Shaping a minibinder against a pyridoxamine 5'-phosphate oxidase domain

A tryptophan on one of the target's strands marks this binding site, with a nonpolar helical surface nearby and lysines and arginines scattered around it. The target is a pyridoxamine 5'-phosphate oxidase N-terminal domain-containing protein from Chloroflexota, and the binder is a 90-residue miniprotein. Every structure and effect described here comes from computer prediction, and none has been measured.

The target sequence is MDAEALQAFLAQPHDAIISTNRVGKGAQLNPVWFIWDGESLLISTQKASAKYANIVRDPNISVIVNDPVTRAYVVAYGRAEIVGLERYPELWDATMEKYIPADKRQQFAEASWTQATQQASRVVIVLKPDKVVGRIWTAH

The starting binder is SFFFSDDDDDDDVEINEDILQQFKNAAKLARRFLKEFIESGDREEFRKDIALLRRFLTPMLADYGGTRKVYEAFNPVLREELRELRRELQ

Folding the sequences together gives this model.
Amino acid sequence: MDAEALQAFLAQPHDAIISTNRVGKGAQLNPVWFIWDGESLLISTQKASAKYANIVRDPNISVIVNDPVTRAYVVAYGRAEIVGLERYPELWDATMEKYIPADKRQQFAEASWTQATQQASRVVIVLKPDKVVGRIWTAH
Amino acid sequence: SFFFSDDDDDDDVEINEDILQQFKNAAKLARRFLKEFIESGDREEFRKDIALLRRFLTPMLADYGGTRKVYEAFNPVLREELRELRRELQ
């Protein structure tokens, strides 16, 4: 897959679904927002979440990013790393810039941001993919 | 749907102060968007704002477990903000 095309697609504000493994059952699927930093998918989650517990137990995950309008999609596979939110201090602002229109961005940032509280309760899932598949439309 | 079931995943998240503060923040956004709609009459902008808020909330609420438990904690917070808006507009 072309690296520039992948970067352009993952920079668009598409929703993603993360797949995490359960014991003796089908995978858990969750809607998530993410940032692509050129190398890895970055996903913030609560430590209390089932997806966090699933990843701690089995770090093999996958994430699909889908554009239902163009029917483009990307699936990333690999082993997740869990790091503290302090390792990516720009992640929240980058997420707001990606997903929230400029004229609403400040309102959403003010409504949801409390850095001290988030650092205590949240982590970052880091997926550096070992395999990427999908279909991305180039211009035209 | 006609049938509700609790999420059978092991998402038994205790509703704590951090979760409640996030619900309050979301409810204040909903209140602000409704107030803007009442003042402007712009139904299309309101619809877009609410759709954006739902889209913002979906991954956030997924962190806290099943939808029934989460909305039972969220709805009273939202109702209080709407009640306060109603008083403000009097």

The binder's first helix lies against the target helix bearing Q107, F108 and A111. Its second helix runs from target K104 past W33 to Q46, and an acidic loop approaches target R22. Each design makes one or more replacements in the baseline, the best binder so far, and is compared with it.

Would P59->V disrupt binding to the target? No, it is predicted to enhance binding. The proline, in the binder's second helix, rests on target V32 and W33. Valine keeps both and also reaches P31. Its branched, nonpolar side chain probably suits this strand surface, and it restores the backbone NH that proline lacks. This design becomes the baseline.

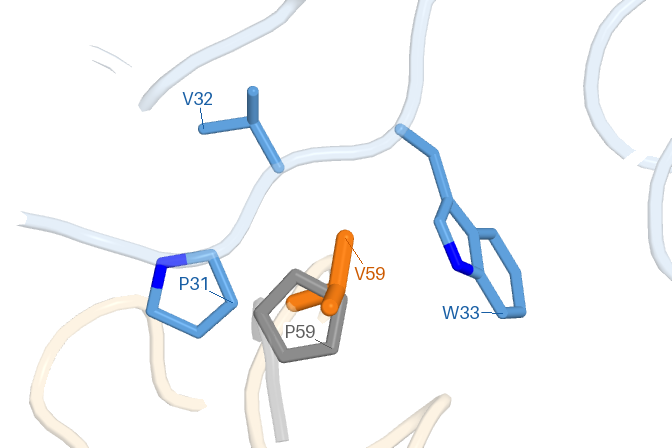
P59->V beside target P31, V32 and W33, with the old side chain gray, the new one orange and target residues blue. Each close-up shows one of several predicted models, with close polar atoms joined by dashes; the text follows the consensus of the predictions, so the two can differ.

Is L52->A harmful or helpful to the complex? Harmful, the model predicts. From the second helix, leucine spans target I100, P101 and F108, whereas alanine touches only P101. The short side chain probably leaves this hydrophobic patch underfilled, and L52 stays.

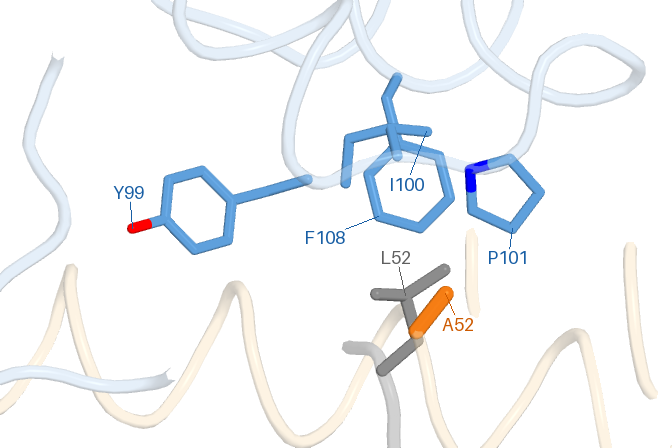
L52->A near target Y99, I100, P101 and F108.

Does V13->I improve binding? No, the predicted effect is roughly neutral. Valine in the binder's loop only grazes target A48, and isoleucine settles against it more fully. That small gain in nonpolar contact seems to count for little, so the baseline keeps valine.

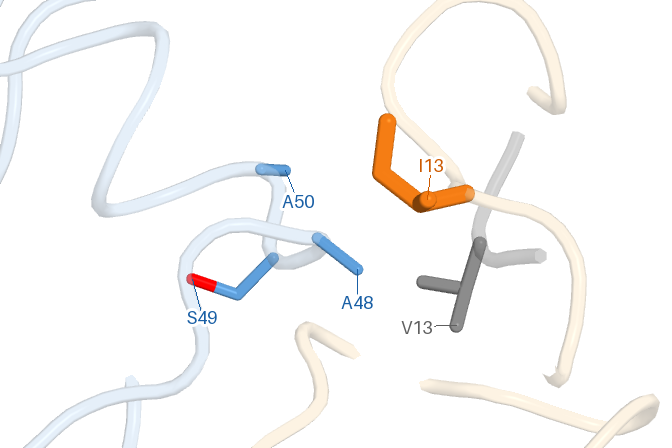
V13->I near target A48, S49 and A50.

Would L52->F disrupt binding? Yes, binding is expected to weaken. Although phenylalanine is larger than leucine, it loses target I100 and F108 and retains only P101, just as alanine does. The patch appears to need a particular shape, which neither a methyl group nor a flat ring supplies. Leucine remains.

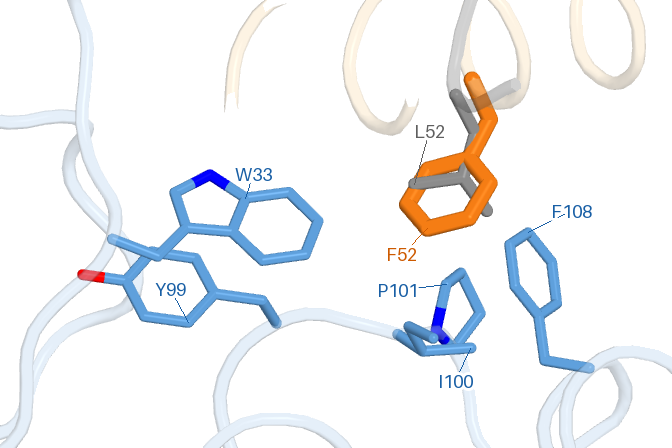
L52->F near target W33, Y99, I100, P101 and F108.

Is Q22->R + M60->D + D63->Q harmful or helpful? Very harmful in the prediction, and none of it is kept. In the first helix, the new arginine still lies against target W113 but brings a positive charge close to target R122. In the second, aspartate at 60 forms a salt bridge with R122 while giving up methionine's packing on target W33 and W92. Glutamine at 63 rests on target S49, without the old hydrogen bond to T45 or salt bridge to K51. Charge repulsion, lost packing and lost polar bonds are all plausible causes, and this design cannot separate them.

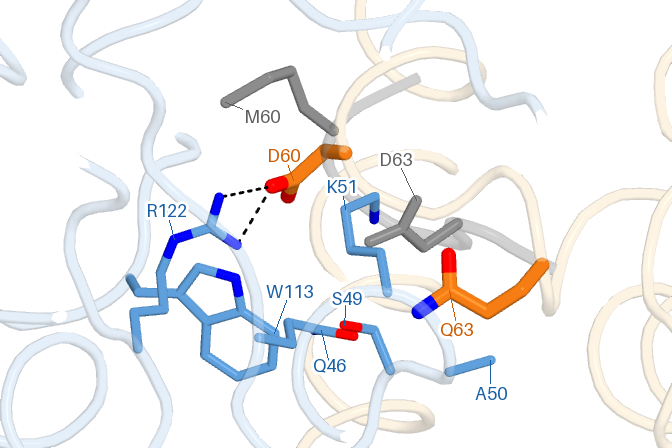
D63->Q and M60->D near target Q46, S49, K51, W113 and R122, with the old binder laid onto the new pose.

Does V13->I + F56->Y + V77->L improve binding? No, the computed result is about even. Isoleucine in the loop touches target A48 and S49. Tyrosine in the second helix preserves phenylalanine's packing on target W33, M96 and F108, and its hydroxyl adds a hydrogen bond to target S112. Position 77, in the third helix, has no lasting target contact with either side chain. The extra contacts bring no net gain, and the baseline stands.

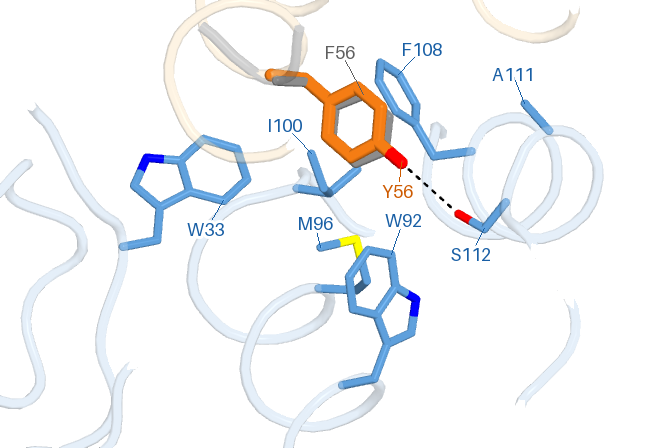
F56->Y among target W33, M96, F108, A111 and S112.

Would F33->Y disrupt binding? No, modelled binding looks undisturbed. This first-helix residue trades packing on target F108 for a hydrogen bond to target Q107, while binder L29 loses touch with Q107. The gains and losses may roughly cancel. Tyrosine is not adopted.

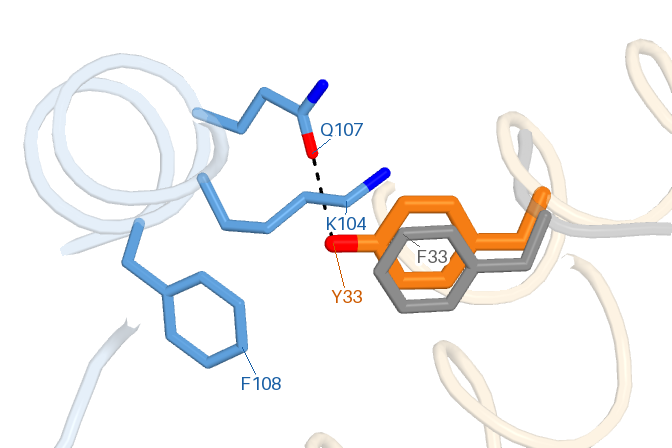
F33->Y near target K104, Q107 and F108.

Is F33->L harmful or helpful to the complex? It is predicted to help. Leucine lies against target F108, as phenylalanine does, and the differences appear elsewhere. Binder Q22 gains a hydrogen bond to the backbone of target A111, binder D49 packs against target K104, and binder F56 gains target A111 while losing M96. Binder M60 also loses a backbone hydrogen bond to target R122. A smaller nonpolar side chain may let the helices settle more comfortably than either aromatic ring allows. This is the new baseline.

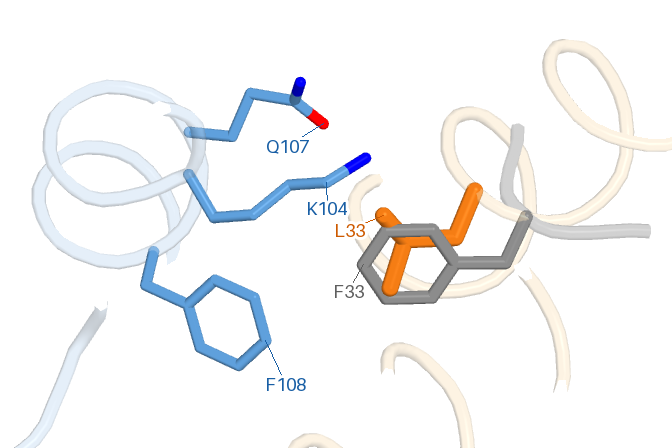
F33->L near target K104, Q107 and F108.

Does F56->M improve binding? No, it makes predicted binding worse. Methionine still reaches target W33, F108 and A111 but loses S112, and binder Q22 loses its hydrogen bond to A111. A flexible chain probably fills the space by the target's aromatic residues less well than a rigid ring. F56 is retained.

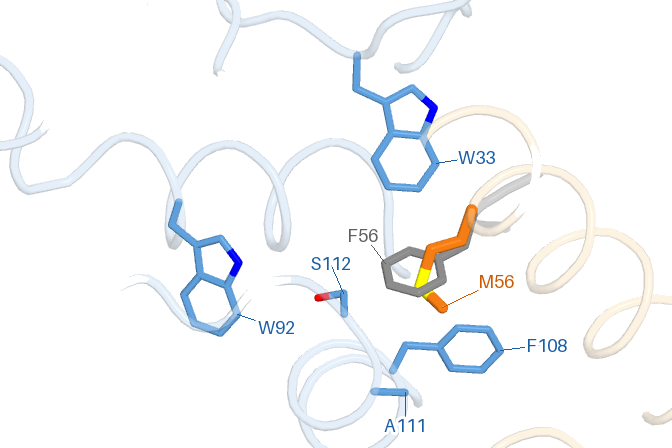
F56->M among target W33, W92, F108, A111 and S112.

Would D10->E + Q22->H + R32->S disrupt binding? No, the model expects stronger binding. In the loop, the longer glutamate keeps the salt bridge to target R22 and adds one to target K25. In the first helix, histidine stays against target S112 but gives up glutamine's contacts with A111 and W113. Serine hydrogen-bonds to target Q107, which arginine only brushes, and binder L33 now reaches target K104. No single replacement can be credited, and all three enter the baseline.

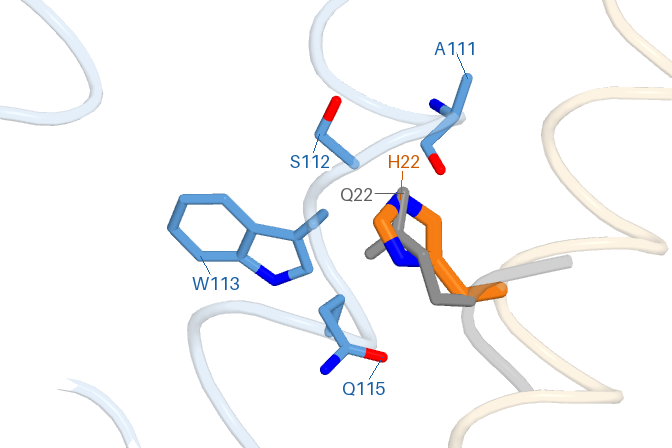
Q22->H near target A111, S112, W113 and Q115.

Is Y64->Q harmful or helpful? Strongly harmful, by prediction. Tyrosine in the second helix lies against target Q46, and glutamine hardly reaches it. Binder L33 and D49 also lose their packing on target K104, and binder E10 loses target K25, although binder H22 gains contact with target W113. These distant changes suggest that the broad ring helps seat the whole binder. Y64 stays.

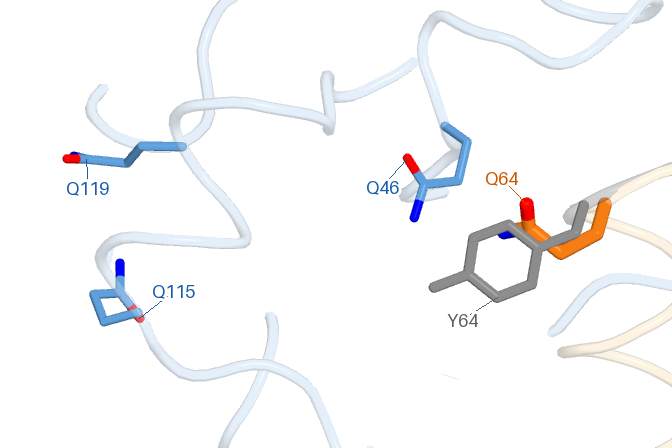
Y64->Q near target Q46, Q115 and Q119.

Does V13->I improve binding on this newer baseline? No, it is again computed to be roughly neutral. Both side chains rest on target A48. Binder D11 gains a hydrogen bond to the backbone of target A50, while binder D49 loses its packing on target K104. The loop seems content with either branched residue, and valine is kept.

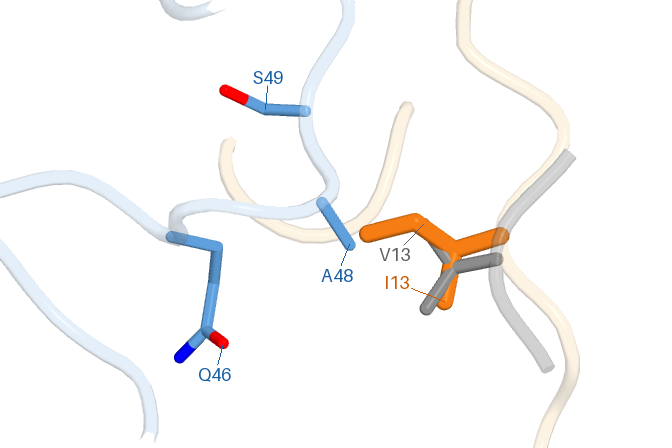
V13->I near target Q46, A48 and S49.

Would N75->F disrupt binding? No, predicted binding is about the same. Neither side chain at this third-helix position holds a contact with the target, so the added ring has no partner there. Binder D11 loses a hydrogen bond to target Q28 at no evident cost. The baseline is unchanged.

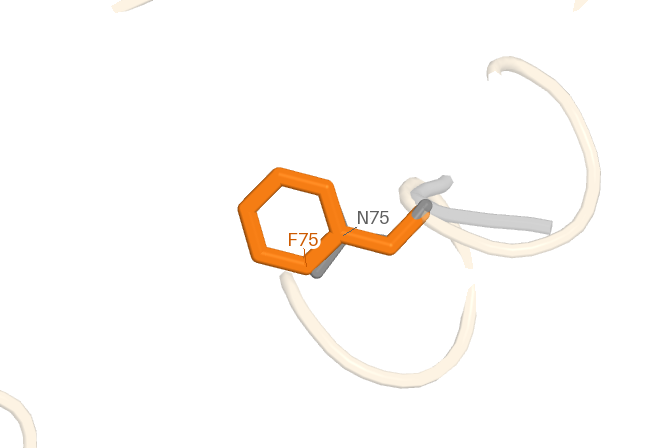
N75->F, with no target residue close enough to draw.

Is P76->K harmful or helpful? Neither, as far as the model can tell. This position is also in the third helix, and neither proline nor lysine engages the target consistently, which probably explains why the new charge matters so little. Proline remains.

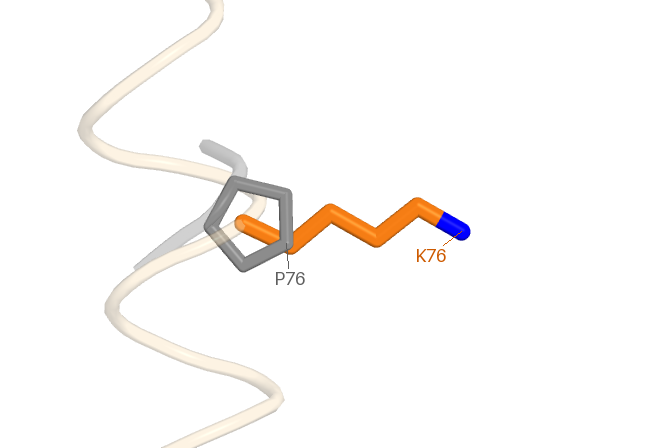
P76->K, with no target residue near enough to show.

Does E45->Q + F56->W + Y64->L improve binding? No, binding is predicted to suffer. All three lie in the second helix. Glutamine at 45 removes a like-charge encounter with target D103 but also a salt bridge to target K104. Tryptophan keeps target W33, F108 and A111, and leucine still rests on target Q46. Binder E10 loses its salt bridge to target R22, and binder H22 gains target W113. The contacts do not single out a cause, and the set is dropped.

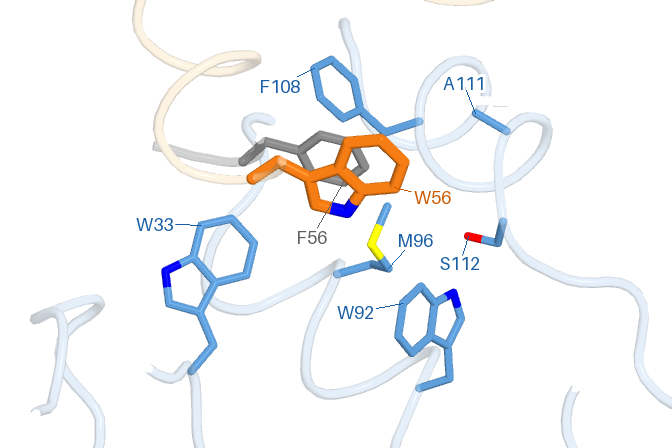
F56->W among target W33, W92, M96, F108, A111 and S112.

Would D49->N disrupt binding? No, it looks undisturbed in the model. Aspartate in the second helix packs against target K104 and forms a salt bridge with it, while the uncharged asparagine only skims K104 and F108. The bridge seems dispensable, perhaps because binder E45 can pair with the same lysine. With nothing gained, D49 stays.

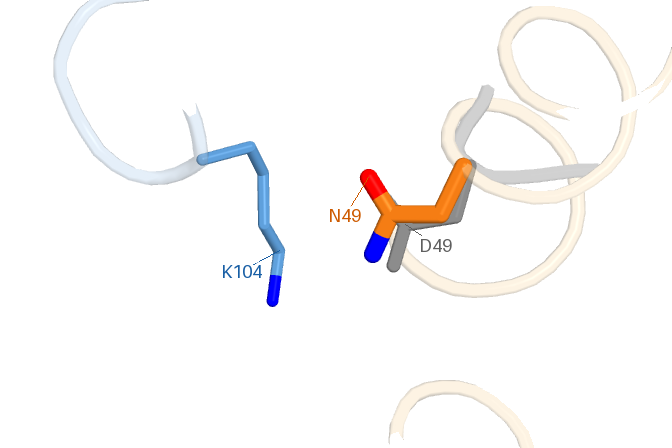
D49->N beside target K104.

Is E10->Q harmful or helpful? Neither; the predicted effect is roughly neutral. Glutamine gives up the loop's salt bridges to target R22 and K25 and makes only faint contact with target Q28 and A50. Charge pairs on a loop often compete with water, which may be why losing these costs so little. The baseline keeps E10.

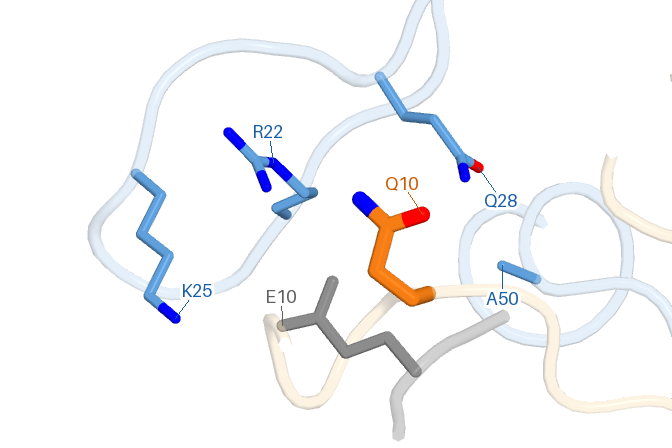
E10->Q near target R22, K25, Q28 and A50.

Does D49->P improve binding? No, computed binding gets worse. Proline still touches target K104 but cannot form the salt bridge. Since asparagine loses that bridge harmlessly, the likelier problem is proline straining the second helix. The binder's loop also loses its bonds to target R22, K25 and Q28, consistent with a wider shift. The replacement is discarded.

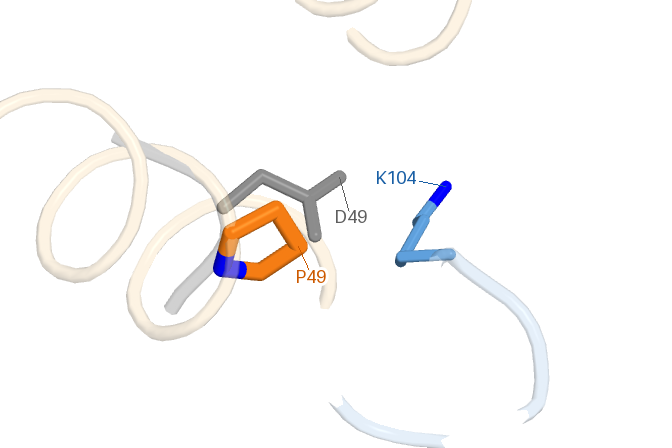
D49->P beside target K104.

Would V59->A disrupt binding? Yes, the model predicts a weaker complex. Alanine loses valine's packing on target V32 and W33 and scarcely touches P31, while binder L33 and D49 lose their packing on target K104. Alanine suits helices well, so a regular backbone appears insufficient here without enough side chain to cover the strand. Valine stays.

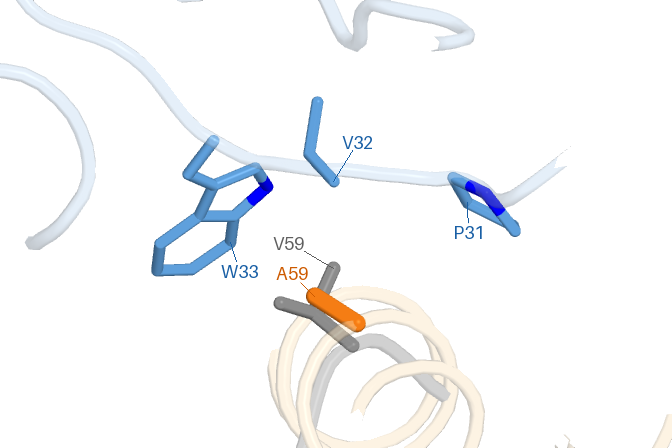
V59->A beside target P31, V32 and W33.

The best design overall carries D10->E + Q22->H + R32->S + F33->L + P59->V. It is predicted to bind far better than the starting binder, and the model is confident in its interface.

Its sequence is SFFFSDDDDEDDVEINEDILQHFKNAAKLARSLLKEFIESGDREEFRKDIALLRRFLTVMLADYGGTRKVYEAFNPVLREELRELRRELQ

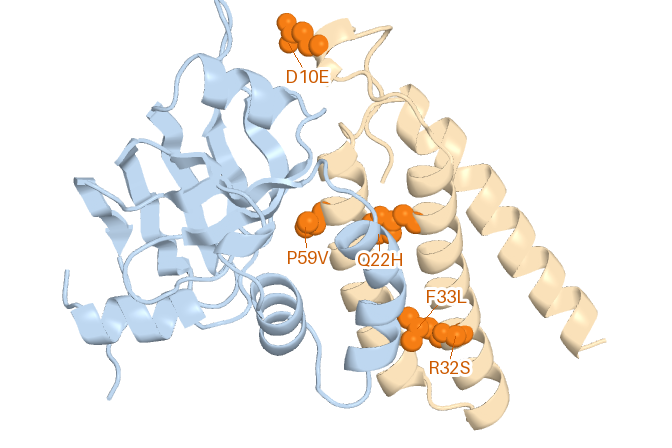
The final complex, with the target pale blue, the binder pale orange and the side chains that differ from the start as orange spheres.

For this target, the predictions favor well-fitted nonpolar side chains on the binder's first two helices. They prefer leucine at 33 against target F108, leucine at 52 across target I100, P101 and F108, an aromatic ring at 56 by target W33 and F108, and valine at 59 on target V32 and W33. Tyrosine at 64 against target Q46 appears especially important. Binder D63, bonded to target T45, K51 and R122, is worth preserving, although it is only ever replaced alongside other residues. Binder E10, H22 and S32 are favored as a group.

The predictions are tolerant of isoleucine at 13, of the replacements tried at 75 to 77, and of an amide in place of the acid at either 10 or 49. They argue against alanine at 52 or 59, phenylalanine at 52, methionine at 56, glutamine at 64, proline at 49 or 59, and the combination Q22->R + M60->D + D63->Q. On the whole, they reward close-fitting shape more consistently than an extra hydrogen bond or salt bridge.